Student: The target is a YopX protein domain-containing protein from an unclassified Roseburia, possibly just one domain of it, and the binder is an 81-residue minibinder.

Target sequence: MKTLGKIAIYQGTEYEFRKKTDGSYALYSDDIKSLEAGFRRISEKEEKFMKIITLDEVEGVFEKETEVIYGGDTFIGSVIQGSKIMLYTRNVPLGQKYNMTMRDKDEFYKYVELKDVDCIVQKWTPCEKIV

Starting binder: MMKVILTFYPEQKELYELTIENIKNYAKENGVELKPIESKDPYTPIYLIEVKDNEKAVEIGRGIIAILPKTTMEVREINKQ

Predicted starting complex, target first:
């Protein structure tokens, strides 16, 4: 599970945002078009790109979450894979109610068809402190 | 076309009031009309928009929170009636 982590808006585009262990800040992308914005390739096998930035270069930093309403219940949503989306929860009763696959002792996931979800809610919350 | 609900939670409501015309103009310049929906909290604006897909809805929302600081935004798709 992930709350989808932090993102930053940089030159109008949303990128994954991380504070590196050396204290610098980095944007990450899996889109080759990011090379045009000065990103560098960081993997020979995957389309992974990175750019070191300073905080004054970004328009804002946010926590991003995706929620899916399925069967009237609320789940964390993941990346869409074709016609499907993965539901995620740590709520054991929900995991049992929907016969979800358990990962570890308390993580439940299930891929469902997008057409069968009730609602998708995406939420951007500003980060007050960059940690 | 699909219908999407944009909900904003500005931390500084006075700043939202000062920027509301800029927000409406931004949406209009990008081909989207913000249709207000009655909210229980008058400082939590809710808009209905009609867009071709989720990507466009998110694009509009990102542009708005880039010019409206310290504001949480929710993008809700109405997929079932």
């Amino acid at each position: 599970m992930k709350t989808l982590g932090k993102i930053a808006i940089y030159q109008g585009t949303e990128y994954e945002f991380r504070k590196k262990t050396d204290g610098s800040y980095a944007l990450y992308s899996d889109d080759i078009k990011s090379l045009e914005a000065g990103f560098r390739r960081i993997s020979e096998k995957e389309e992974k790109f990175m750019k070191i930035i300073t905080l004054d270069e970004v328009e804002g930093v946010f926590e991003k979450e995706t929620e899916v309403i399925y069967g009237g219940d609320t789940f964390i949503g993941s990346v869409i894979q074709g016609s499907k989306i993965m539901l995620y929860t740590r709520n054991v009763p929900l995991g049992q109610k929907y016969n979800m696959t358990m990962r570890d002792k308390d993580e439940f996931y299930k891929y469902v068809e997008l057409k069968d979800v009730d609602c998708i809610v995406q939420k951007w919350t500003p980060c007050e402190k960059i940690v | 076309m699909m219908k999407v609900i944009l909900t904003f939670y500005p931390e500084q409501k006075e700043l939202y009031e000062l920027t509301i015309e800029n927000i409406k103009n931004y949406a209009k310049e990008n081909g989207v009309e913000l249709k207000p929906i009655e909210s229980k909290d008058p400082y939590t604006p809710i808009y209905l928009i009609e867009v071709k897909d989720n990507e466009k809805a998110v694009e509009i929302g990102r542009g708005i929170i880039a010019i409206l600081p310290k504001t949480t935004m929710e993008v809700r798709e109405i997929n079932k009636q």

What is the site like?

Tutor: Binder strand 3 pairs with a target strand through backbone hydrogen bonds to Ile120, Gln122 and Trp124. Binder helix 2 lies against the target's Ile9, Glu14, Phe62 and Trp124. All structures and binding changes here are computed predictions, unconfirmed by measurement.

Student: What does the first trial, p.Arg62Asn in the binder, do?

Tutor: It is strongly favored by the calculation and becomes the working design. In helix 2, arginine packs against target Ile9 and Glu14 and forms a salt bridge with the latter. Asparagine keeps that packing and hydrogen-bonds to Glu14's side chain and backbone. Some contacts elsewhere disappear, but a short polar residue seems to fit better here.

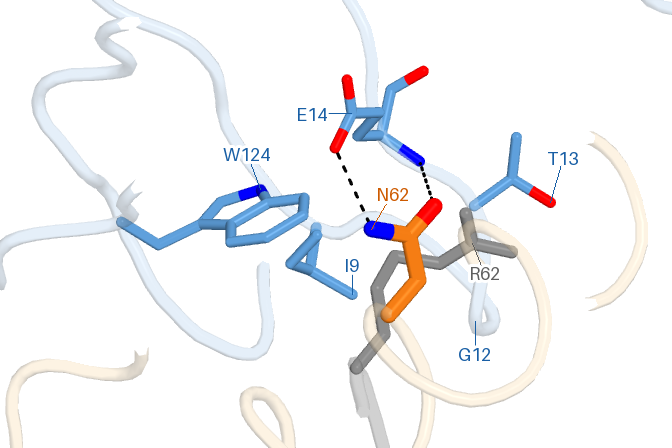
Binder p.Arg62Asn near target Ile9, Glu14 and Trp124, with the old side chain gray, the new one orange and target residues blue. Throughout, dashed lines are the polar contacts of just the one model drawn; a bond that most other predictions lack is treated as absent in the text.

Student: And p.Ile65Met + p.Lys80Leu?

Tutor: The pair underperforms in silico. In helix 2, methionine touches the same target residues as isoleucine: Ile9, Phe62 and Trp124. Binder loop residue 80 loses its faint contact around target Asp118, and binder Asn62 loosens from target Glu14. Either mutation could be responsible.

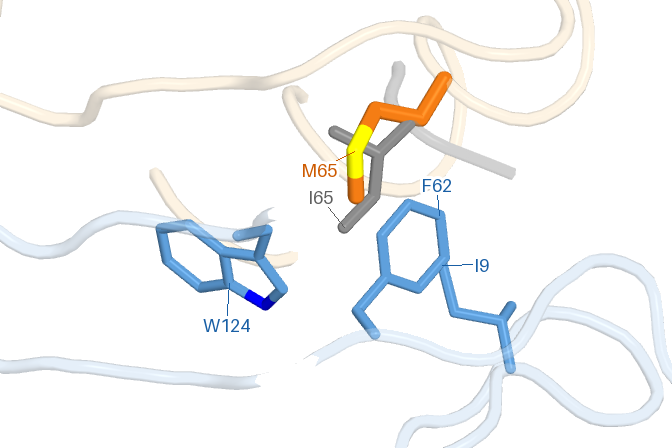
Binder p.Ile65Met beside target Ile9, Phe62 and Trp124.

Student: What about p.Asn62Trp + p.Lys80Asp?

Tutor: Together they are predicted to be harmful. Tryptophan trades the hydrogen bonds to target Glu14 for packing on Ile7, Ile9, Phe62 and Trp124. Binder Ile65 loses some of its own packing, perhaps crowded out by the ring. Binder Asp80 makes no lasting contact and may share the blame.

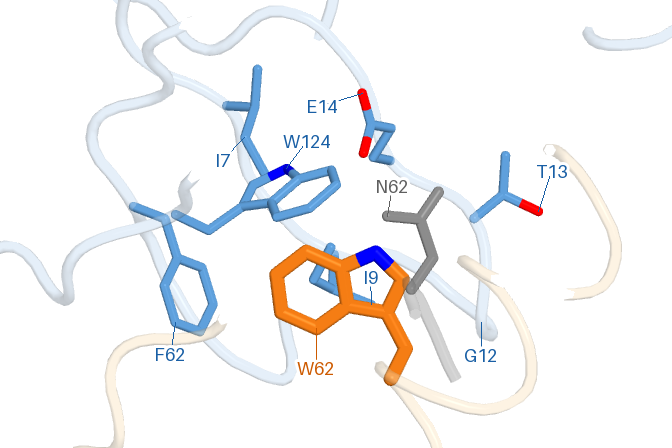
Binder p.Asn62Trp among target Ile7, Ile9, Glu14, Phe62 and Trp124.

Student: How does p.Arg76Phe fare?

Tutor: The calculation disfavors it. Both side chains pack from strand 3 onto target Cys119 and Val121, so local contacts explain little. Arginine's charge or flexibility may suit this spot better than a rigid ring.

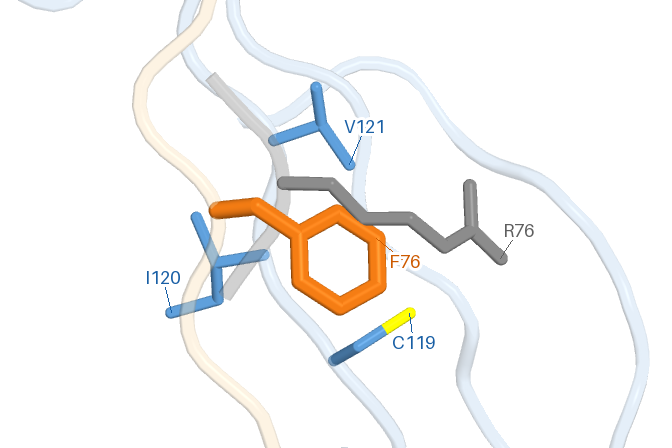
Binder p.Arg76Phe against target Cys119 and Val121.

Student: Next is p.Glu11Phe + p.Glu74Asp.

Tutor: That is computed to be unfavorable. In a binder loop, Phe11 removes a like-charge pairing with target Glu128 and packs on it and Pro126. In strand 3, Asp74 keeps the contact with target Val121. Those changes look benign, though binder Asn62 and Thr72 each give up an interaction.

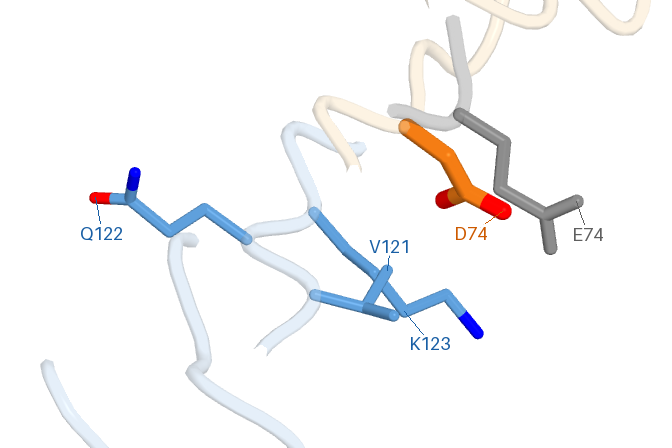
Binder p.Glu74Asp near target Val121, Gln122 and Lys123.

Student: What happens with p.Asn22Lys + p.Glu77Gln?

Tutor: This variant outperforms in silico and becomes the working design. Binder residue 22, in helix 1, has no stable target contact before or after. In strand 3, Gln77 keeps the backbone hydrogen bond to target Ile120 and adds packing on it. That may help, but the two mutations cannot be separated.

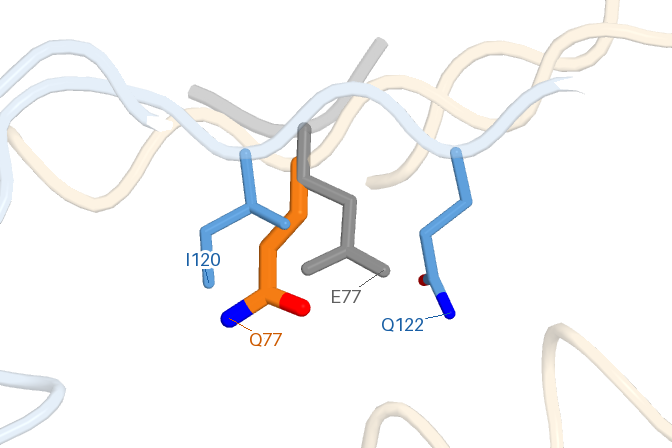
Binder p.Glu77Gln beside target Ile120 and Gln122.

Student: And p.Arg76Phe + p.Gln77Tyr?

Tutor: It is strongly disfavored by the calculation. The original residues lie against target Val121 and Ile120, but the variant cannot be placed reliably on the target. Phenylalanine alone was unfavorable earlier, and a neighboring ring may disturb the strand pairing further.

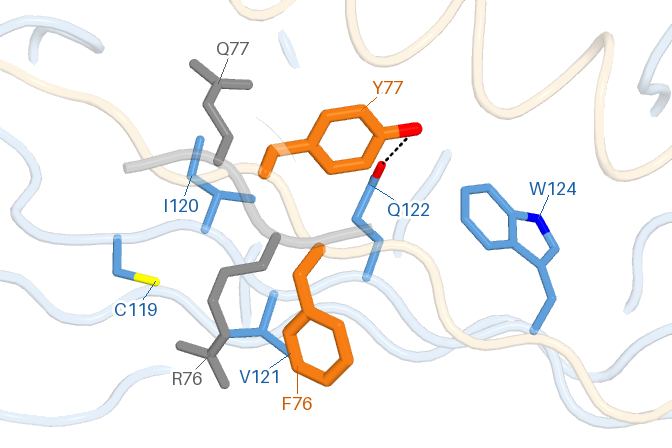
Binder p.Arg76Phe + p.Gln77Tyr with target Cys119, Ile120, Val121 and Gln122.

Student: What does p.Asn62Asp do?

Tutor: It is computed to be about neutral, so asparagine stays. Aspartate still packs on target Ile9 and Glu14, but exchanges the Glu14 hydrogen bond for one to Trp124. Even a like charge beside Glu14 is tolerated, suggesting that compact, polar character matters more than that particular bond.

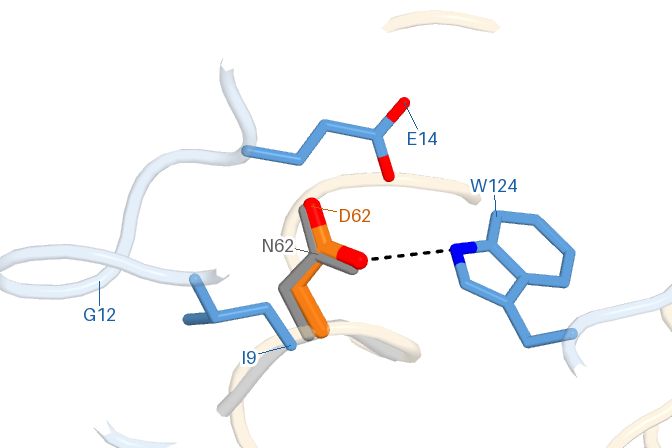
Binder p.Asn62Asp near target Ile9, Glu14 and Trp124.

Student: And p.Glu74Asp by itself?

Tutor: It is predicted to be harmless, but brings no gain and is not kept. The shorter acid still touches target Val121. This points to p.Glu11Phe as the likelier problem in the earlier pair, although the working design has changed since.

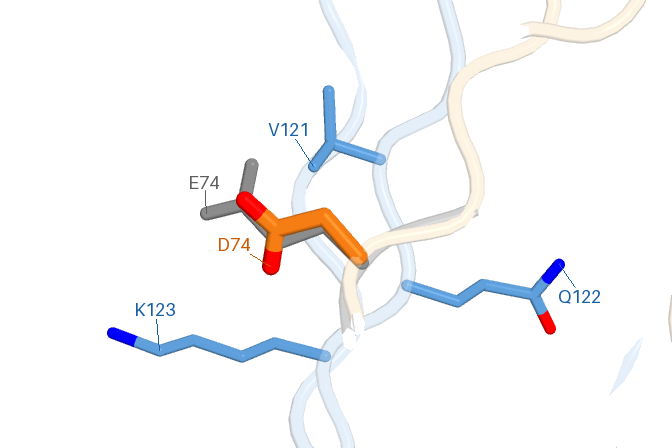
Binder p.Glu74Asp alongside target Val121, Gln122 and Lys123.

Student: How about p.Met73Tyr?

Tutor: Tyrosine underperforms in silico. Like methionine, this strand 3 residue packs on target Trp124 and bonds to its backbone, but binder Asn62 loses packing on target Glu14. Flexible methionine may settle against the tryptophan more easily.

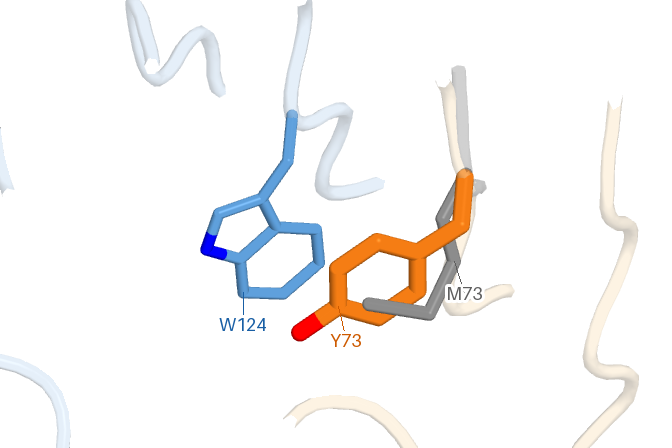
Binder p.Met73Tyr against target Trp124.

Student: What comes of p.Glu74Leu + p.Ile78Lys?

Tutor: The pair is predicted to be very harmful. In strand 3, Glu74 rests on target Val121 while Ile78 only grazes target Asp118. The variant has no dependable binding mode, so contacts cannot say which mutation matters.

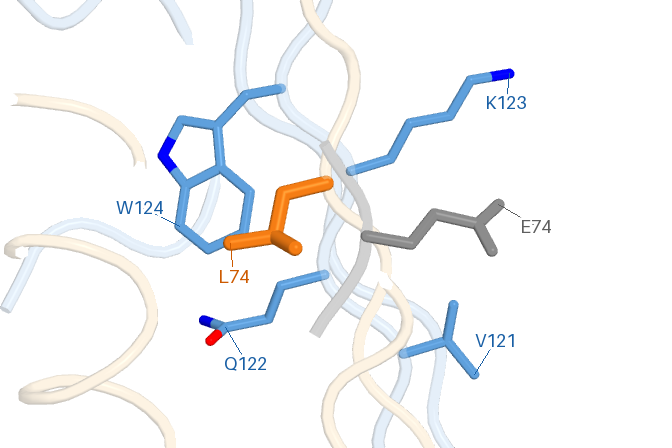
Binder p.Glu74Leu with target Val121, Gln122, Lys123 and Trp124.

Student: And p.Asn62Asp + p.Ile65Thr + p.Thr72Ile + p.Met73Lys?

Tutor: These are computed to be highly unfavorable, and the binder sits differently. Its residue 62 leaves target Ile9 and Glu14, and 65 shifts from target Phe62 to Trp124. In strand 3, residue 72 moves from target Lys123 to Phe62, and 73 abandons its pairing with Trp124 to touch Gly12. Aspartate alone was neutral, so losing hydrophobic side chains at 65 and 73 is a plausible cause.

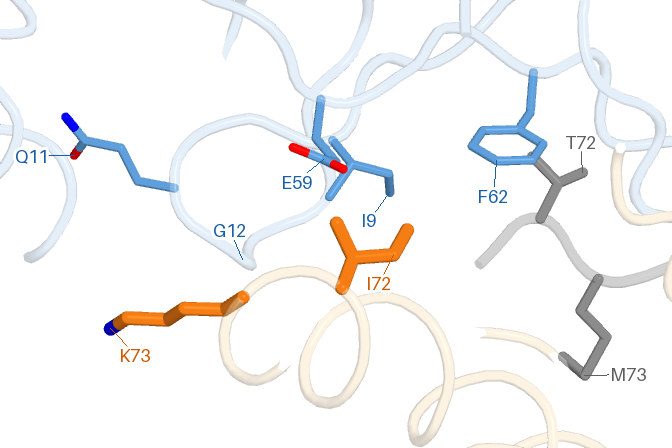
Binder p.Thr72Ile + p.Met73Lys near target Ile9, Gly12 and Phe62, with the old binder laid onto the new pose.

Student: What about p.Asn54Pro + p.Met73Tyr?

Tutor: The calculation disfavors this heavily. Tyr73 retains its contacts with target Trp124, but in helix 2, Pro54 loses asparagine's packing on target Ile80 and hydrogen bond to Gln122. Tyrosine alone cost less, so proline probably adds harm, through those losses or by constraining the backbone.

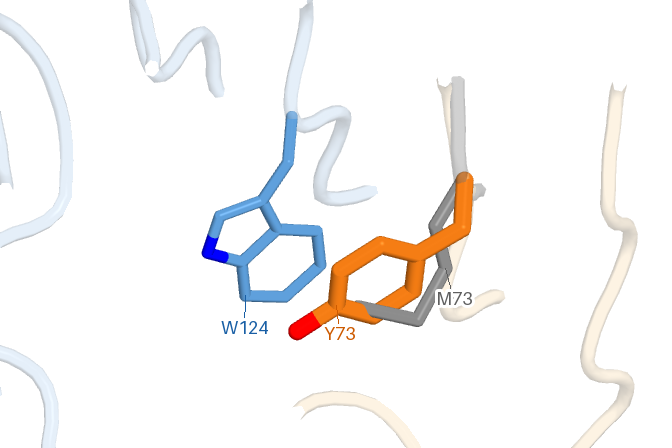
Binder p.Met73Tyr beside target Trp124.

Student: Does p.Lys70Leu change anything?

Tutor: It comes out essentially level in silico, and lysine stays. Either side chain only brushes target Pro126 from this binder loop, so a hydrophobic residue apparently has little to gain.

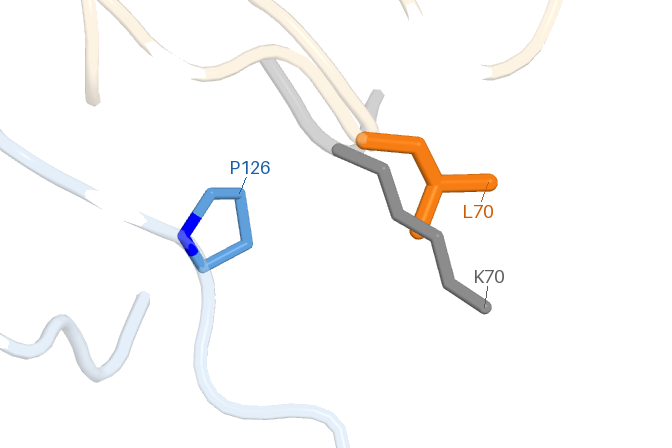
Binder p.Lys70Leu near target Pro126.

Student: And p.Val58Thr + p.Ala66Val + p.Thr72Ile + p.Gln77Glu?

Tutor: The set is predicted to be helpful and becomes the working design. In helix 2, Thr58 swaps packing on target Trp124 for a hydrogen bond to Gln122, while Val66 adds target Phe62 to alanine's contacts with Ile9 and Glu59. Binder Ile72 reaches target Thr125 as well as Lys123. Binder Glu77 keeps its hold on target Ile120 and also hydrogen-bonds to Gln122. Fuller packing and polar partners for Gln122 may both contribute, but no mutation is isolated.

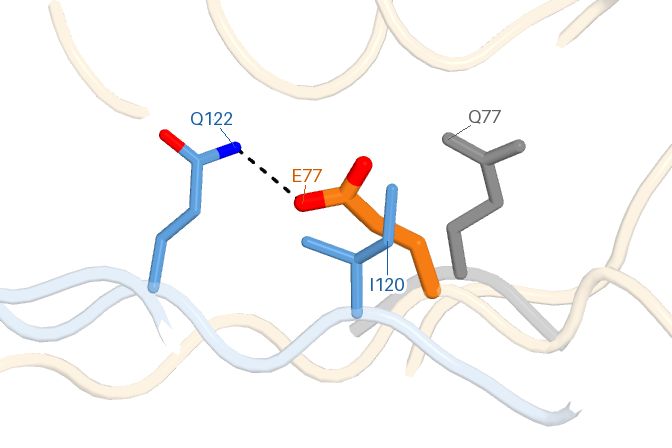
Binder p.Gln77Glu beside target Ile120 and Gln122.

Student: How does p.Lys70Glu + p.Val75Ile + p.Glu77Asp + p.Ile78Leu do?

Tutor: It underperforms in silico. In strand 3, Ile75 keeps valine's contacts and adds packing on target Gln122. The shorter Asp77 loses the hydrogen bond to Gln122, turning toward target Cys119 and the Ile120 backbone. Binder Glu70 loosens from target Pro126, and Leu78 loses an already faint contact. Reach at 77 may matter, though the mutations are confounded.

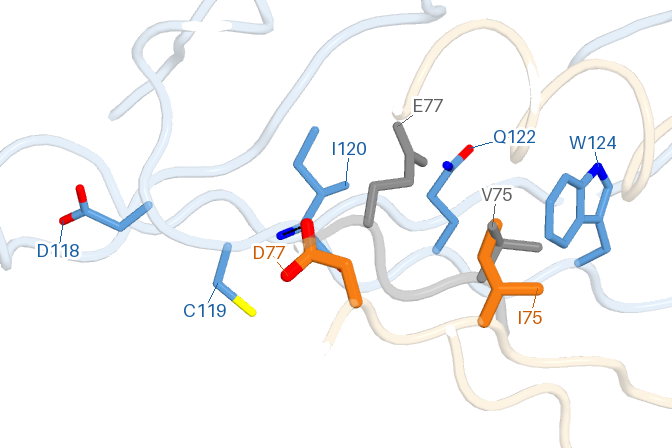
Binder p.Val75Ile + p.Glu77Asp near target Cys119, Ile120, Gln122 and Trp124.

Student: What about p.Asn54Asp + p.Met73His + p.Glu77Tyr + p.Lys80His?

Tutor: They are computed to be very unfavorable, with no trustworthy arrangement of the complex. The replaced residues contact target Ile80, Trp124, Ile120 and Asp118, respectively. Rings at binder 73 and 77 also featured in earlier setbacks, which makes them suspects.

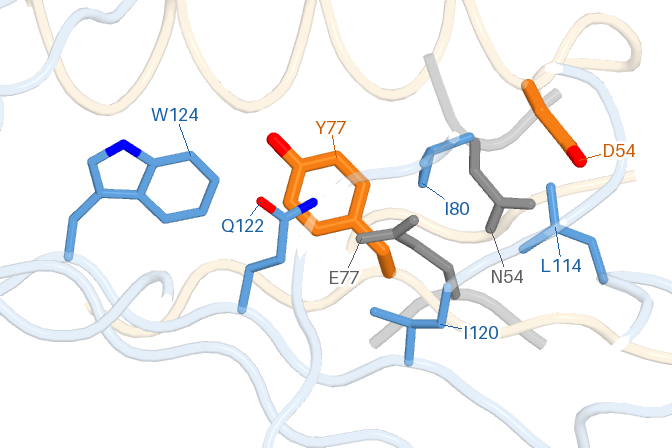
Binder p.Asn54Asp + p.Glu77Tyr near target Ile80, Ile120 and Gln122, with the variant laid onto the earlier design's pose.

Student: And p.Asn54Tyr + p.Ile65Leu + p.Thr71Ser + p.Glu74Arg?

Tutor: This combination underperforms badly in silico, and its placement is too uncertain to give contacts. Beforehand, binder Asn54 packs on target Ile80, Ile65 on Phe62 and Trp124, and Glu74 on Lys123, while Thr71 in strand 3 skims Pro126. Arginine might repel target Lys123, but that is conjecture.

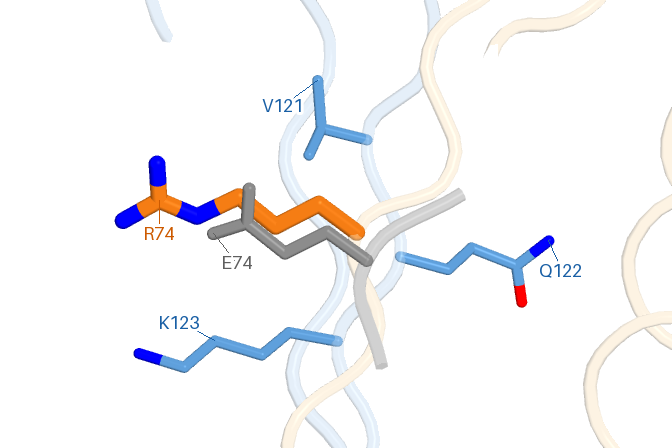
Binder p.Glu74Arg near target Val121, Gln122 and Lys123, with the variant laid onto the earlier design's pose.

Student: Which design is best overall?

Tutor: The one carrying p.Asn22Lys + p.Val58Thr + p.Arg62Asn + p.Ala66Val + p.Thr72Ile, with residue 77 back to glutamate. It is strongly favored over the start by the calculation, and its interface is modelled with confidence.

Final binder: MMKVILTFYPEQKELYELTIEKIKNYAKENGVELKPIESKDPYTPIYLIEVKDNEKATEIGNGIIVILPKTIMEVREINKQ

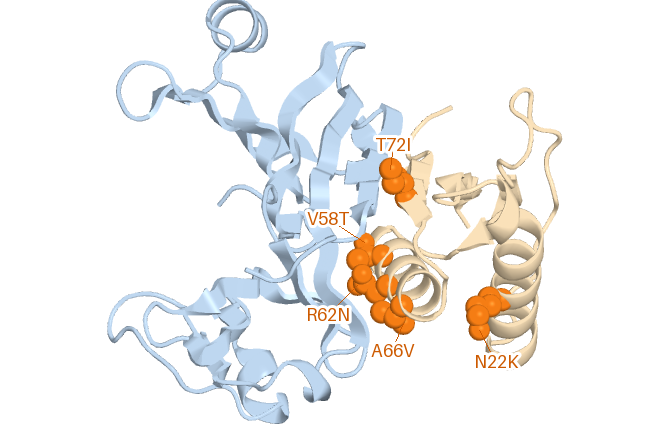
The whole final complex, with the target pale blue, the binder pale orange and side chains that differ from the start as orange spheres.

Student: So what does this target want from a binder?

Tutor: The predictions favor a paired strand with a helix packed alongside. Binder Met73, Val75 and Glu77 bond to the backbones of target Trp124, Gln122 and Ile120, and the following loop extends the pairing to Asp118. Along that strand, they favor flexible methionine at 73, an acid at 74, arginine at 76 and glutamate or glutamine at 77.

On the helix, the clearest predicted preference is a short polar residue at 62, facing target Ile9 and Glu14. The best design also has Asn54 against target Ile80, Thr58 bonding to Gln122, and branched hydrophobic residues at 65, 66 and 72 covering target Phe62, Trp124 and Thr125, though that evidence comes from combined mutations.

The predictions argue against arginine at binder 62 and aromatic rings at 73 and 76. Less certainly, they discourage rings at 11, 62 and 77, proline at 54, and giving up the acid at 74.